# Interface mutations in a minibinder against a MarR family regulator

The target, a MarR family winged helix-turn-helix transcriptional regulator from Actinomycetes (possibly a single domain of it): MTDGSIPNTQPLDALEELAWRDLARFFVLAPRCLDEDLQRGANMPISTYSALTHLSEAPDHVLRITELANRVYLSGSRMTRLVDALAADDLVVKRRSTSDARGVDVILTAKGLKRLQLAYPVHLHSVRTRVIDPIPRASLPDFAEVLHAIIVALGREREEL

The starting 84-residue minibinder: RREEVLELIKEEGLTFRSEEEKEEHVEVLLAIIEEMKEEFKLAIAEGKTEDEAEAIAMKDYGNELYFMFQNPAVNERVLELLRQ

Predicted complex (target, then binder):
């Protein structure tokens, strides 16, 4: 890149292309495989698992519905539908926020926590089988380091845009 | 359905490093098409035109099609299947 105002359009070389193609496939295959495994083994969509997990990690097991949506990367309308379904199954309860009269808090129930705990071994096995076990143990430190560098760069680029 | 996906793969000249990789792509494309068809039908039921319903489905699934196939002709063939 010789000029910061002009995008670099140099084509990927053969190795760069190979790496990019498999990474792009990973963005599709991993979420779908993890969701399929969780549906089959625990009768739970991955989006439900993610929502319950974030609630379980939050102070008092409570999050604003908008914060929960941000953490699970769902639109507000999709999050509302998910929360309504969870509430119908008594996995969460909705409550008017004490800090914002128009806000909604989502609270994890004891039933919701137990449901999450029952699903956890299924999800753990899925992550190990689909992603971790295929990585040779000797390669795992480098894999973790490279992924971290990419994640950091993605955050830095977003700030500069 | 499956035959339509296999024909799409053959006609667009898609190649794979193994039979396992090919089967993986077939299964993902089948799932994407089924989900897009459902979203298309819901949009039509809400009063959207076919063009609007296609745009909605492609907005939601276009990234997955790109990441898996990186071939715009695949997108066009998928849209044809939605109208059937």
């Amino acid at each position: 890149m010789t000029d910061g105002s002009i995008p670099n359009t140099q084509p990927l070389d053969a190795l760069e292309e190979l790496a990019w193609r498999d990474l792009a496939r990973f963005f599709v295959l991993a979420p779908r495989c993890l969701d399929e495994d969780l549906q089959r083994g625990a009768n739970m969509p991955i989006s439900t698992y993610s929502a319950l997990t974030h609630l379980s990690e939050a102070p008092d097991h409570v999050l604003r519905i908008t914060e929960l949506a941000n953490r699970v990367y769902l639109s507000g309308s999709r999050m509302t539908r998910l929360v309504d379904a969870l509430a119908a199954d008594d996995l969460v309860v909705k409550r008017r926020s004490t800090s914002d009269a128009r806000g909604v808090d989502v609270i994890l129930t004891a039933k919701g926590l137990k449901r999450l705990q029952l699903a956890y071994p299924v999800h753990l096995h899925s992550v190990r089988t689909r992603v971790i076990d295929p990585i040779p143990r000797a390669s795992l430190p480098d894999f973790a380091e490279v992924l971290h560098a990419i994640i950091v760069a993605l955050g830095r680029e977003r700030e500069e845009l | 359905r499956r035959e339509e996906v296999l024909e799409l793969i053959k006609e667009e000249g898609l190649t794979f490093r193994s039979e396992e990789e090919k089967e993986e792509h077939v299964e993902v494309l089948l799932a994407i098409i089924e989900e897009m068809k459902e979203e298309f039908k819901l949009a039509i039921a809400e009063g959207k035109t076919e063009d609007e319903a296609e745009a909605i489905a492609m907005k939601d699934y276009g990234n997955e099609l790109y990441f898996m196939f990186q071939n715009p002709a695949v997108n066009e063939r998928v849209l044809e299947l939605l109208r059937q």

The starting site is a target helix whose hydrophobic patch (A24, F27, V28, L29) lies among charged residues (R21, D22, R25, R32). Binder helix 3 covers the patch, while binder glutamates on helices 2 and 3 pair with arginines.

All structures and binding outcomes here are computed predictions rather than measurements. Each round mutates the incumbent, the best binder so far.

## 1. A31V+F67L

Binder A31 on helix 2 grazes target R32, and F67 on helix 3 rests against target A24, F27 and V28. The variant is predicted to bind less avidly than the incumbent. Both replacements keep the same partners, so the contacts do not explain the loss, though leucine may fill the patch less fully.

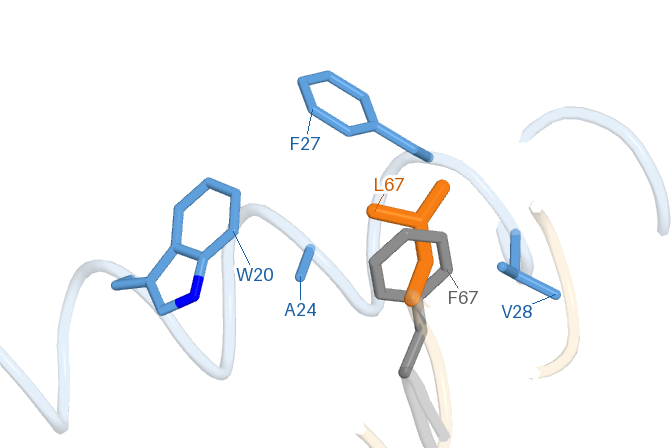
F67L beside target W20, A24, F27 and V28, with the old side chain gray, the new one orange and target residues blue. In every panel, a dashed line is a polar contact in that particular model; a bond that most other predictions lack is treated as absent in the text.

## 2. R17K+E64D

Binder loop residue R17 pairs with target D22, close to the like charge of target R25. E64 on binder helix 3 lies against target V28 and forms a salt bridge with target R32. The variant is expected to be a far worse binder. No reliable pose emerges. Aspartate may be too short for the bridge, but either mutation could be responsible.

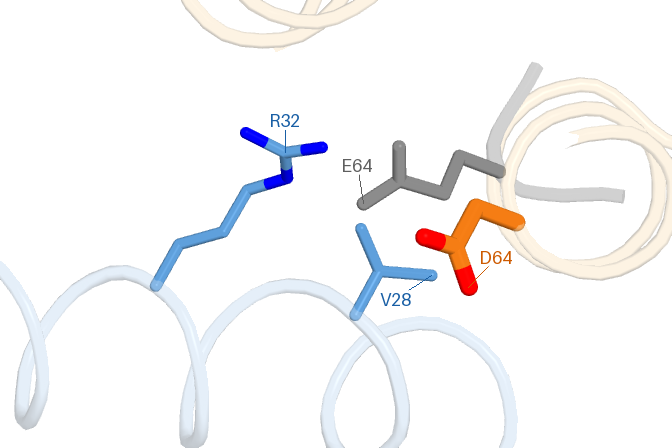
E64D with target V28 and R32.

## 3. A43N+K59F

Neither A43 on binder helix 2 nor K59 on helix 3 touches the target steadily. In the variant, the predicted interaction is strengthened, and this design becomes the incumbent.

Binder N43 hydrogen-bonds to target R81, and F59 settles against target L74 and S75. Binder E21 also gains a salt bridge to target R21, while binder Y61 and Q70 gain hydrogen bonds to target R78 and W20, respectively. Engaging a second target region plausibly explains the gain, although the two mutations' shares are unresolved here.

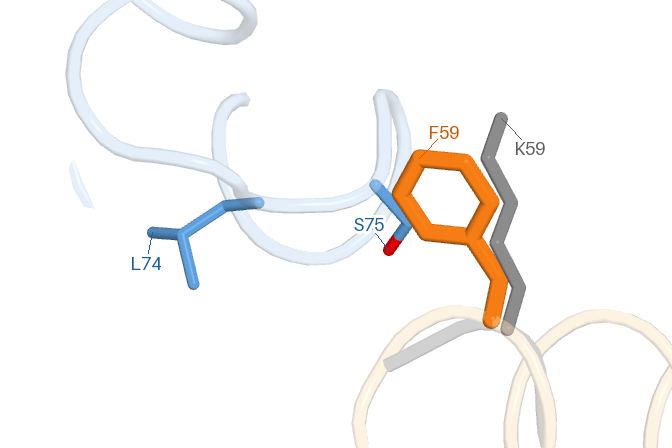
K59F with target L74 and S75, the old binder superposed on the new pose.

## 4. V28W+F67M

Binder V28 on helix 2 lightly contacts target V28, L29 and R32, and binder F67 covers target A24 and F27. Carrying both mutations, the binder is predicted to bind far worse than the incumbent. It cannot be placed with confidence. Tryptophan may crowd the interface, and methionine may replace a flat ring poorly.

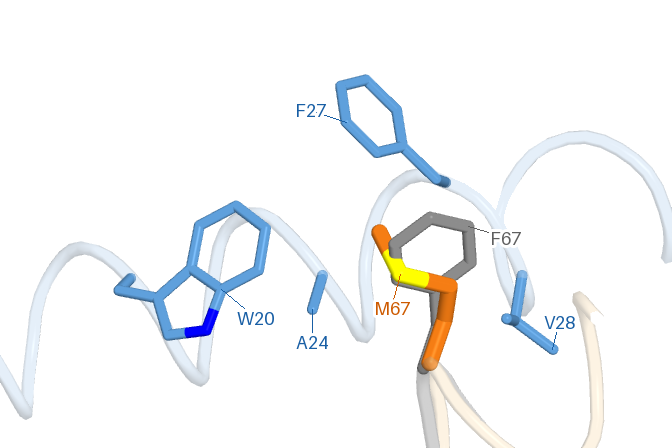
F67M with target W20, A24, F27 and V28.

## 5. F59K+Q70N

Binder F59 lies on target L74 and S75, and binder loop residue Q70 hydrogen-bonds to target W20. The variant is expected to engage the target less strongly than the incumbent. K59 retains only target S75, and N70 merely brushes target W20 and R21. Binder E21 also loses its bridge to target R21. Both the missing ring and the shorter amide side chain could contribute.

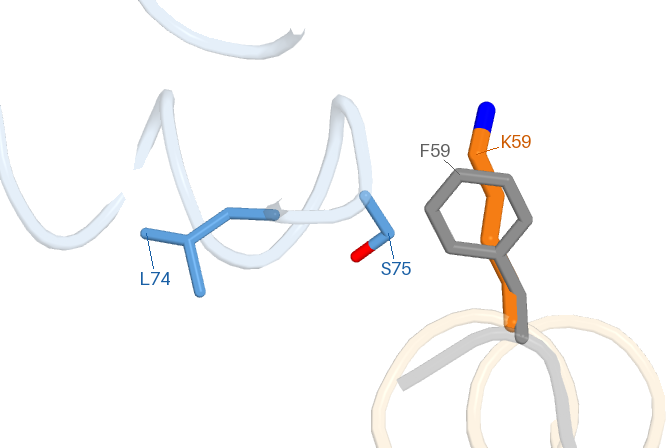
F59K with target L74 and S75.

## 6. E24W

E24 on binder helix 2 forms a salt bridge with target R25 and leans on target L29. The variant is predicted to bind less avidly than the incumbent. W24 contacts target L29 and C33 but cannot keep the bridge, and binder E21 and M68 disengage from target R21 and R25, respectively. Added hydrophobic surface apparently does not repay the lost charge pair.

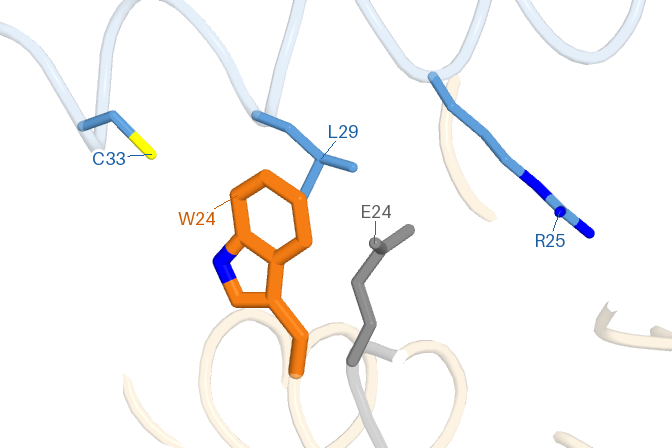
E24W with target R25, L29 and C33.

## 7. L42K+N43W

On binder helix 2, L42 packs against target R81 and N43 hydrogen-bonds to it. The variant is modelled as a much worse binder. W43 lies against that arginine without the hydrogen bond, while K42 brings a positive charge beside it. Binder E39 gains a bridge to target R78, but binder E21, E24 and E46 each lose one. Repulsion at target R81 is a plausible cause, possibly compounded by tryptophan's bulk.

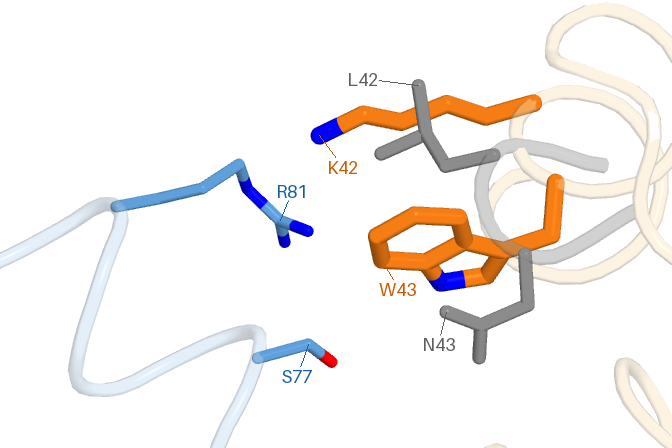
L42K+N43W with target S77 and R81.

## 8. E21I+E39V

On binder helix 2, E21 bridges target R21 and R25, and E39 skims target R78 and R81. In the variant, the computed interaction is greatly weakened. No dependable pose is found. Removing two acids that face arginines presumably erodes charge complementarity.

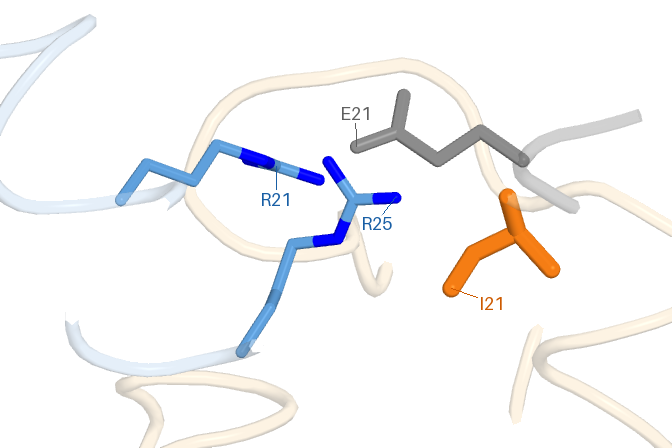
E21I with target R21 and R25, the variant superposed on the earlier design's pose.

## 9. V28A+E46D

Binder V28 just reaches target V28, L29 and R32, while E46 on binder helix 2 pairs with target R81. With these mutations, the binder is predicted to bind far worse than the incumbent. A28 makes no lasting contact, D46 only grazes target R81, and binder E24 leaves target L29. Aspartate keeps the charge but seems to lack the reach, and the smaller alanine may add to the loss.

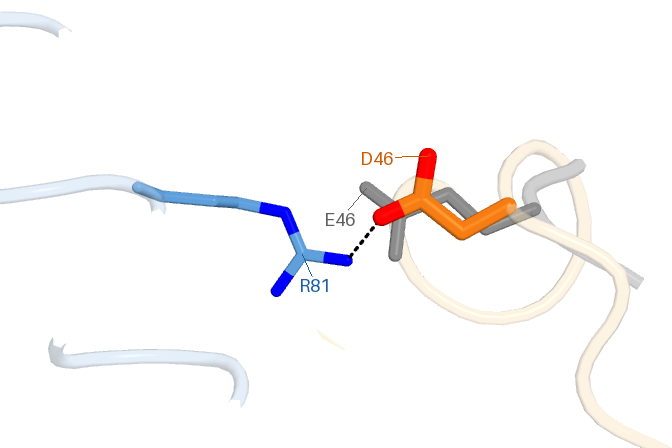
E46D with target R81.

## 10. N43H

Binder N43 hydrogen-bonds to target R81. The variant is expected to engage the target less strongly than the incumbent. H43 finds no steady partner, binder L42 and E46 lose target R81, and binder F59 loses target L74. The small amide may therefore help seat its neighbours on this region.

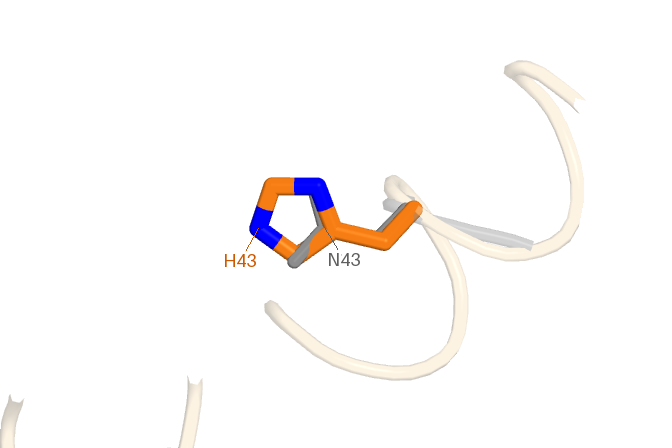
N43H with the old binder superposed on the new pose and no target residue in drawing range.

## 11. E64I

Binder E64 rests on target V28 and bridges to target R32. The variant is predicted to bind far less avidly than the incumbent. I64 preserves the packing but not the bridge, and binder M68 loses target R25. This single mutation suggests that the carboxylate matters greatly, even beside a hydrophobic patch.

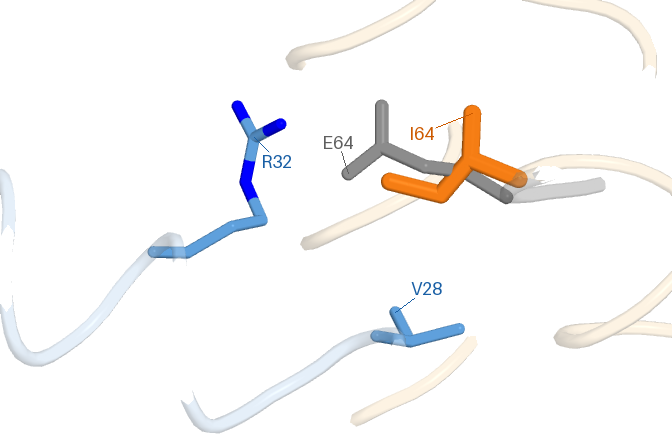
E64I with target V28 and R32.

## 12. I56K

I56 on binder helix 3 makes glancing contact with target S75 and S77. The variant is expected to be a far worse binder. K56 has no stable target contact, binder L42 and N43 lose target R81, and binder E21 loses its bridge to target R21. Lysine may disturb the binder's own packing or be disfavored near the target's arginines.

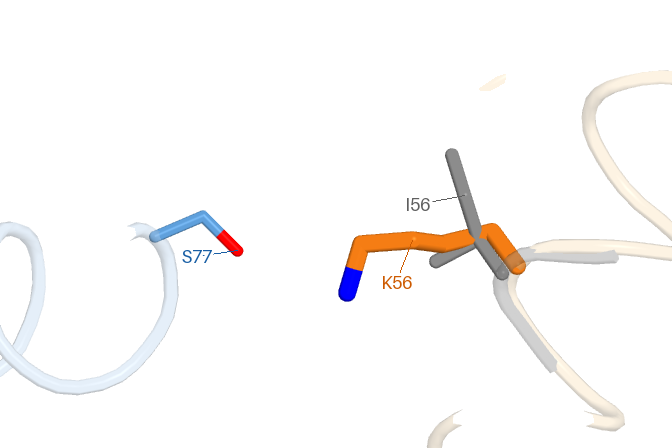
I56K with target S77, the old binder superposed on the new pose.

## 13. E24Y+A31D

Binder E24 pairs with target R25 and touches target L29, while binder A31 grazes target R32. In the variant, the modelled interaction is weakened. Y24 keeps the packing but loses the bridge, and D31 sits near the like charge of target E36. New packing by binder I32 and F67 apparently cannot compensate. As with E24W, an aromatic ring seems a poor exchange for the acid, though repulsion may also contribute.

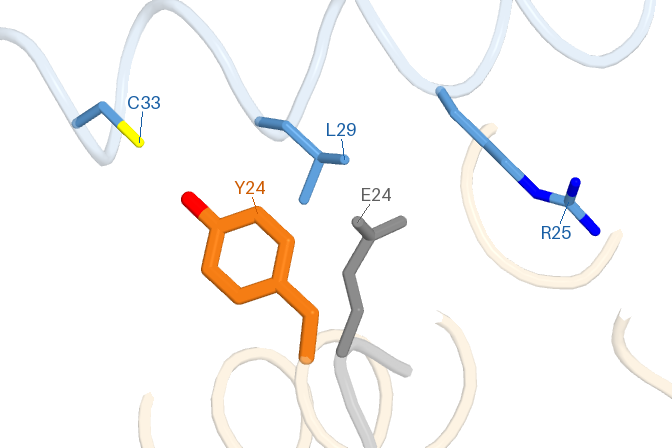
E24Y with target R25, L29 and C33.

## 14. K48Y

K48, in the loop between binder helices 2 and 3, has no persistent target contact. Carrying K48Y, the binder is predicted to bind better than the incumbent and replaces it. Y48 packs against target S77, with other contacts unchanged. The ring probably extends the interface, and removing a positive charge near a basic surface may help.

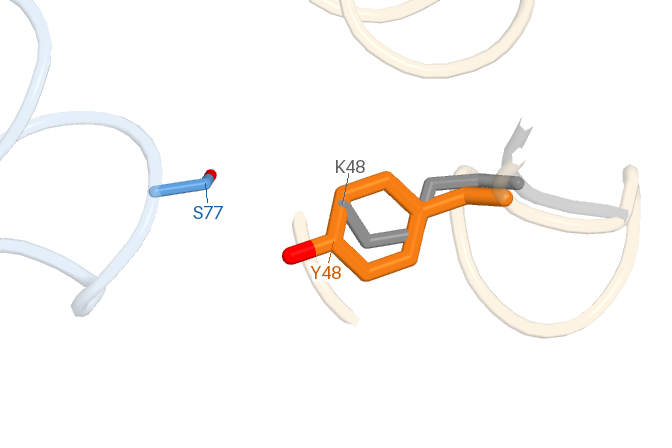
K48Y with target S77.

## 15. L42D+F59K

Binder L42 lies against target R81, and F59 against target L74 and S75. The variant is expected to engage the target far less strongly than the incumbent. D42 makes no steady contact despite its complementary charge, and K59 keeps only target S75. Binder E39 gains a bridge to target R78, but Y48 leaves target S77 and E24 loses its bridge to target R25. Losing two hydrophobic side chains probably loosens this end of the interface.

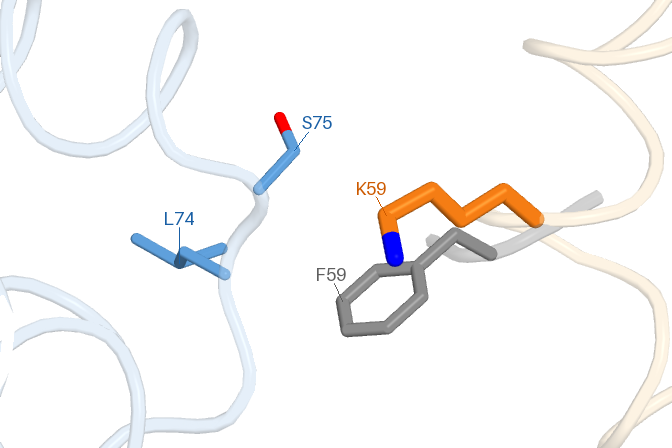
F59K beside target L74 and S75.

## 16. H25S+E34A

On binder helix 2, H25 packs against target R25, and E34 has no steady target partner. The variant is predicted to bind more avidly than the incumbent and is carried forward.

Binder S25 hydrogen-bonds to target R25, while A34 remains out of contact. Target R21 gains a backbone hydrogen bond with binder T15 and packs against binder R17 despite the like charge. A small hydroxyl side chain may permit a closer fit, although helix stabilization by alanine could also contribute.

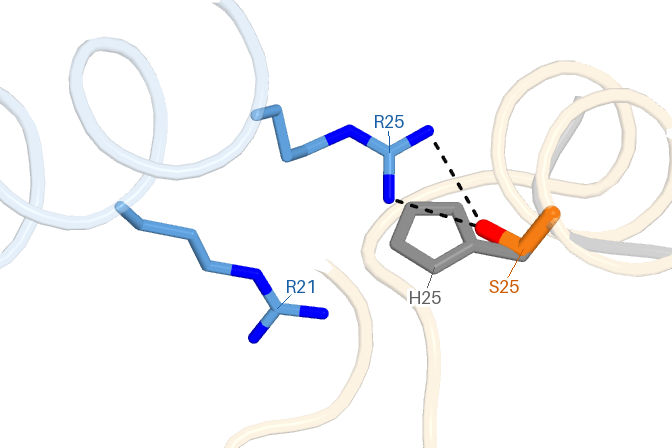
H25S with target R21 and R25.

## 17. E39A

Binder E39 only brushes target R78 and R81. The variant is expected to be a worse binder than the incumbent. A39 retains faint contact with target R81, and binder D60 no longer packs against target R78. The glutamate may attract these arginines even without a steady salt bridge.

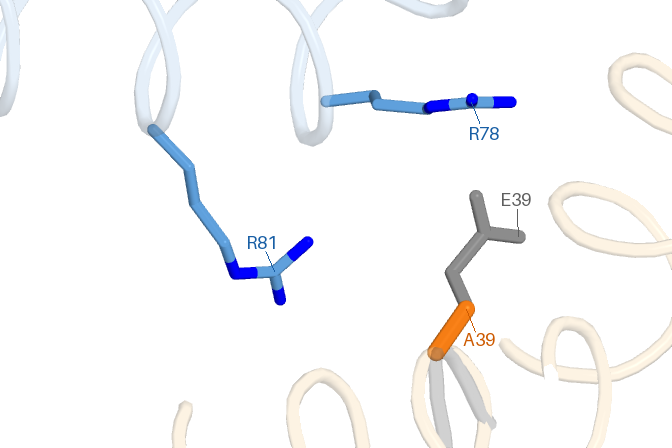
E39A with target R78 and R81.

## The final design and what the target favors

The best design, from round 16, carries H25S+E34A+A43N+K48Y+K59F: RREEVLELIKEEGLTFRSEEEKEESVEVLLAIIAEMKEEFKLNIAEGYTEDEAEAIAMFDYGNELYFMFQNPAVNERVLELLRQ

It is predicted to bind far better than the starting design, and its interface is modelled with confidence.

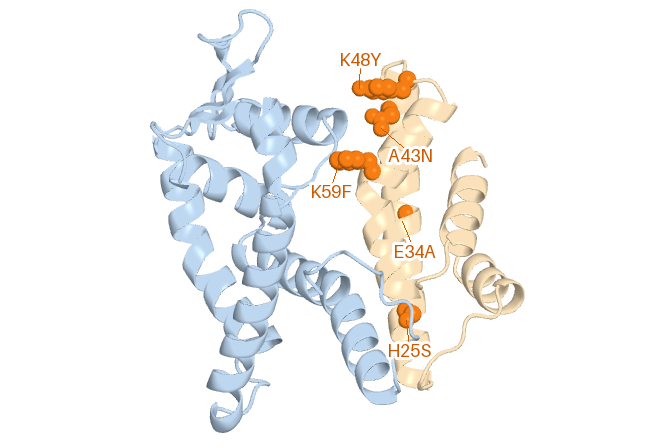
The final complex, with the target pale blue, the binder pale orange and side chains that differ from the start as orange spheres.

The predictions favor a binder that surrounds hydrophobic packing with long acidic side chains. Binder F67 and M68 cover target A24, F27, V28 and L29. Binder E21 and E24 meet target R25, E35 and E64 meet target R32, and E46 meets target R81, with E39 nearby. Single mutations support the acids at binder positions 24, 39 and especially 64. Polar residues complete the fit: binder S25, N43 and Q70 hydrogen-bond to target R25, R81 and W20, respectively. Facing target L74 through R81, the favored binder presents hydrophobic or aromatic side chains at L42, Y48, I56 and F59.

The predictions disfavor exchanging interface glutamates for nonpolar or aromatic residues, placing lysine opposite the target's L74 to R81 region, and enlarging binder N43. Shortening binder E46 or E64, resizing binder V28 and replacing F67 also appear unfavorable, although that evidence comes only from paired mutations.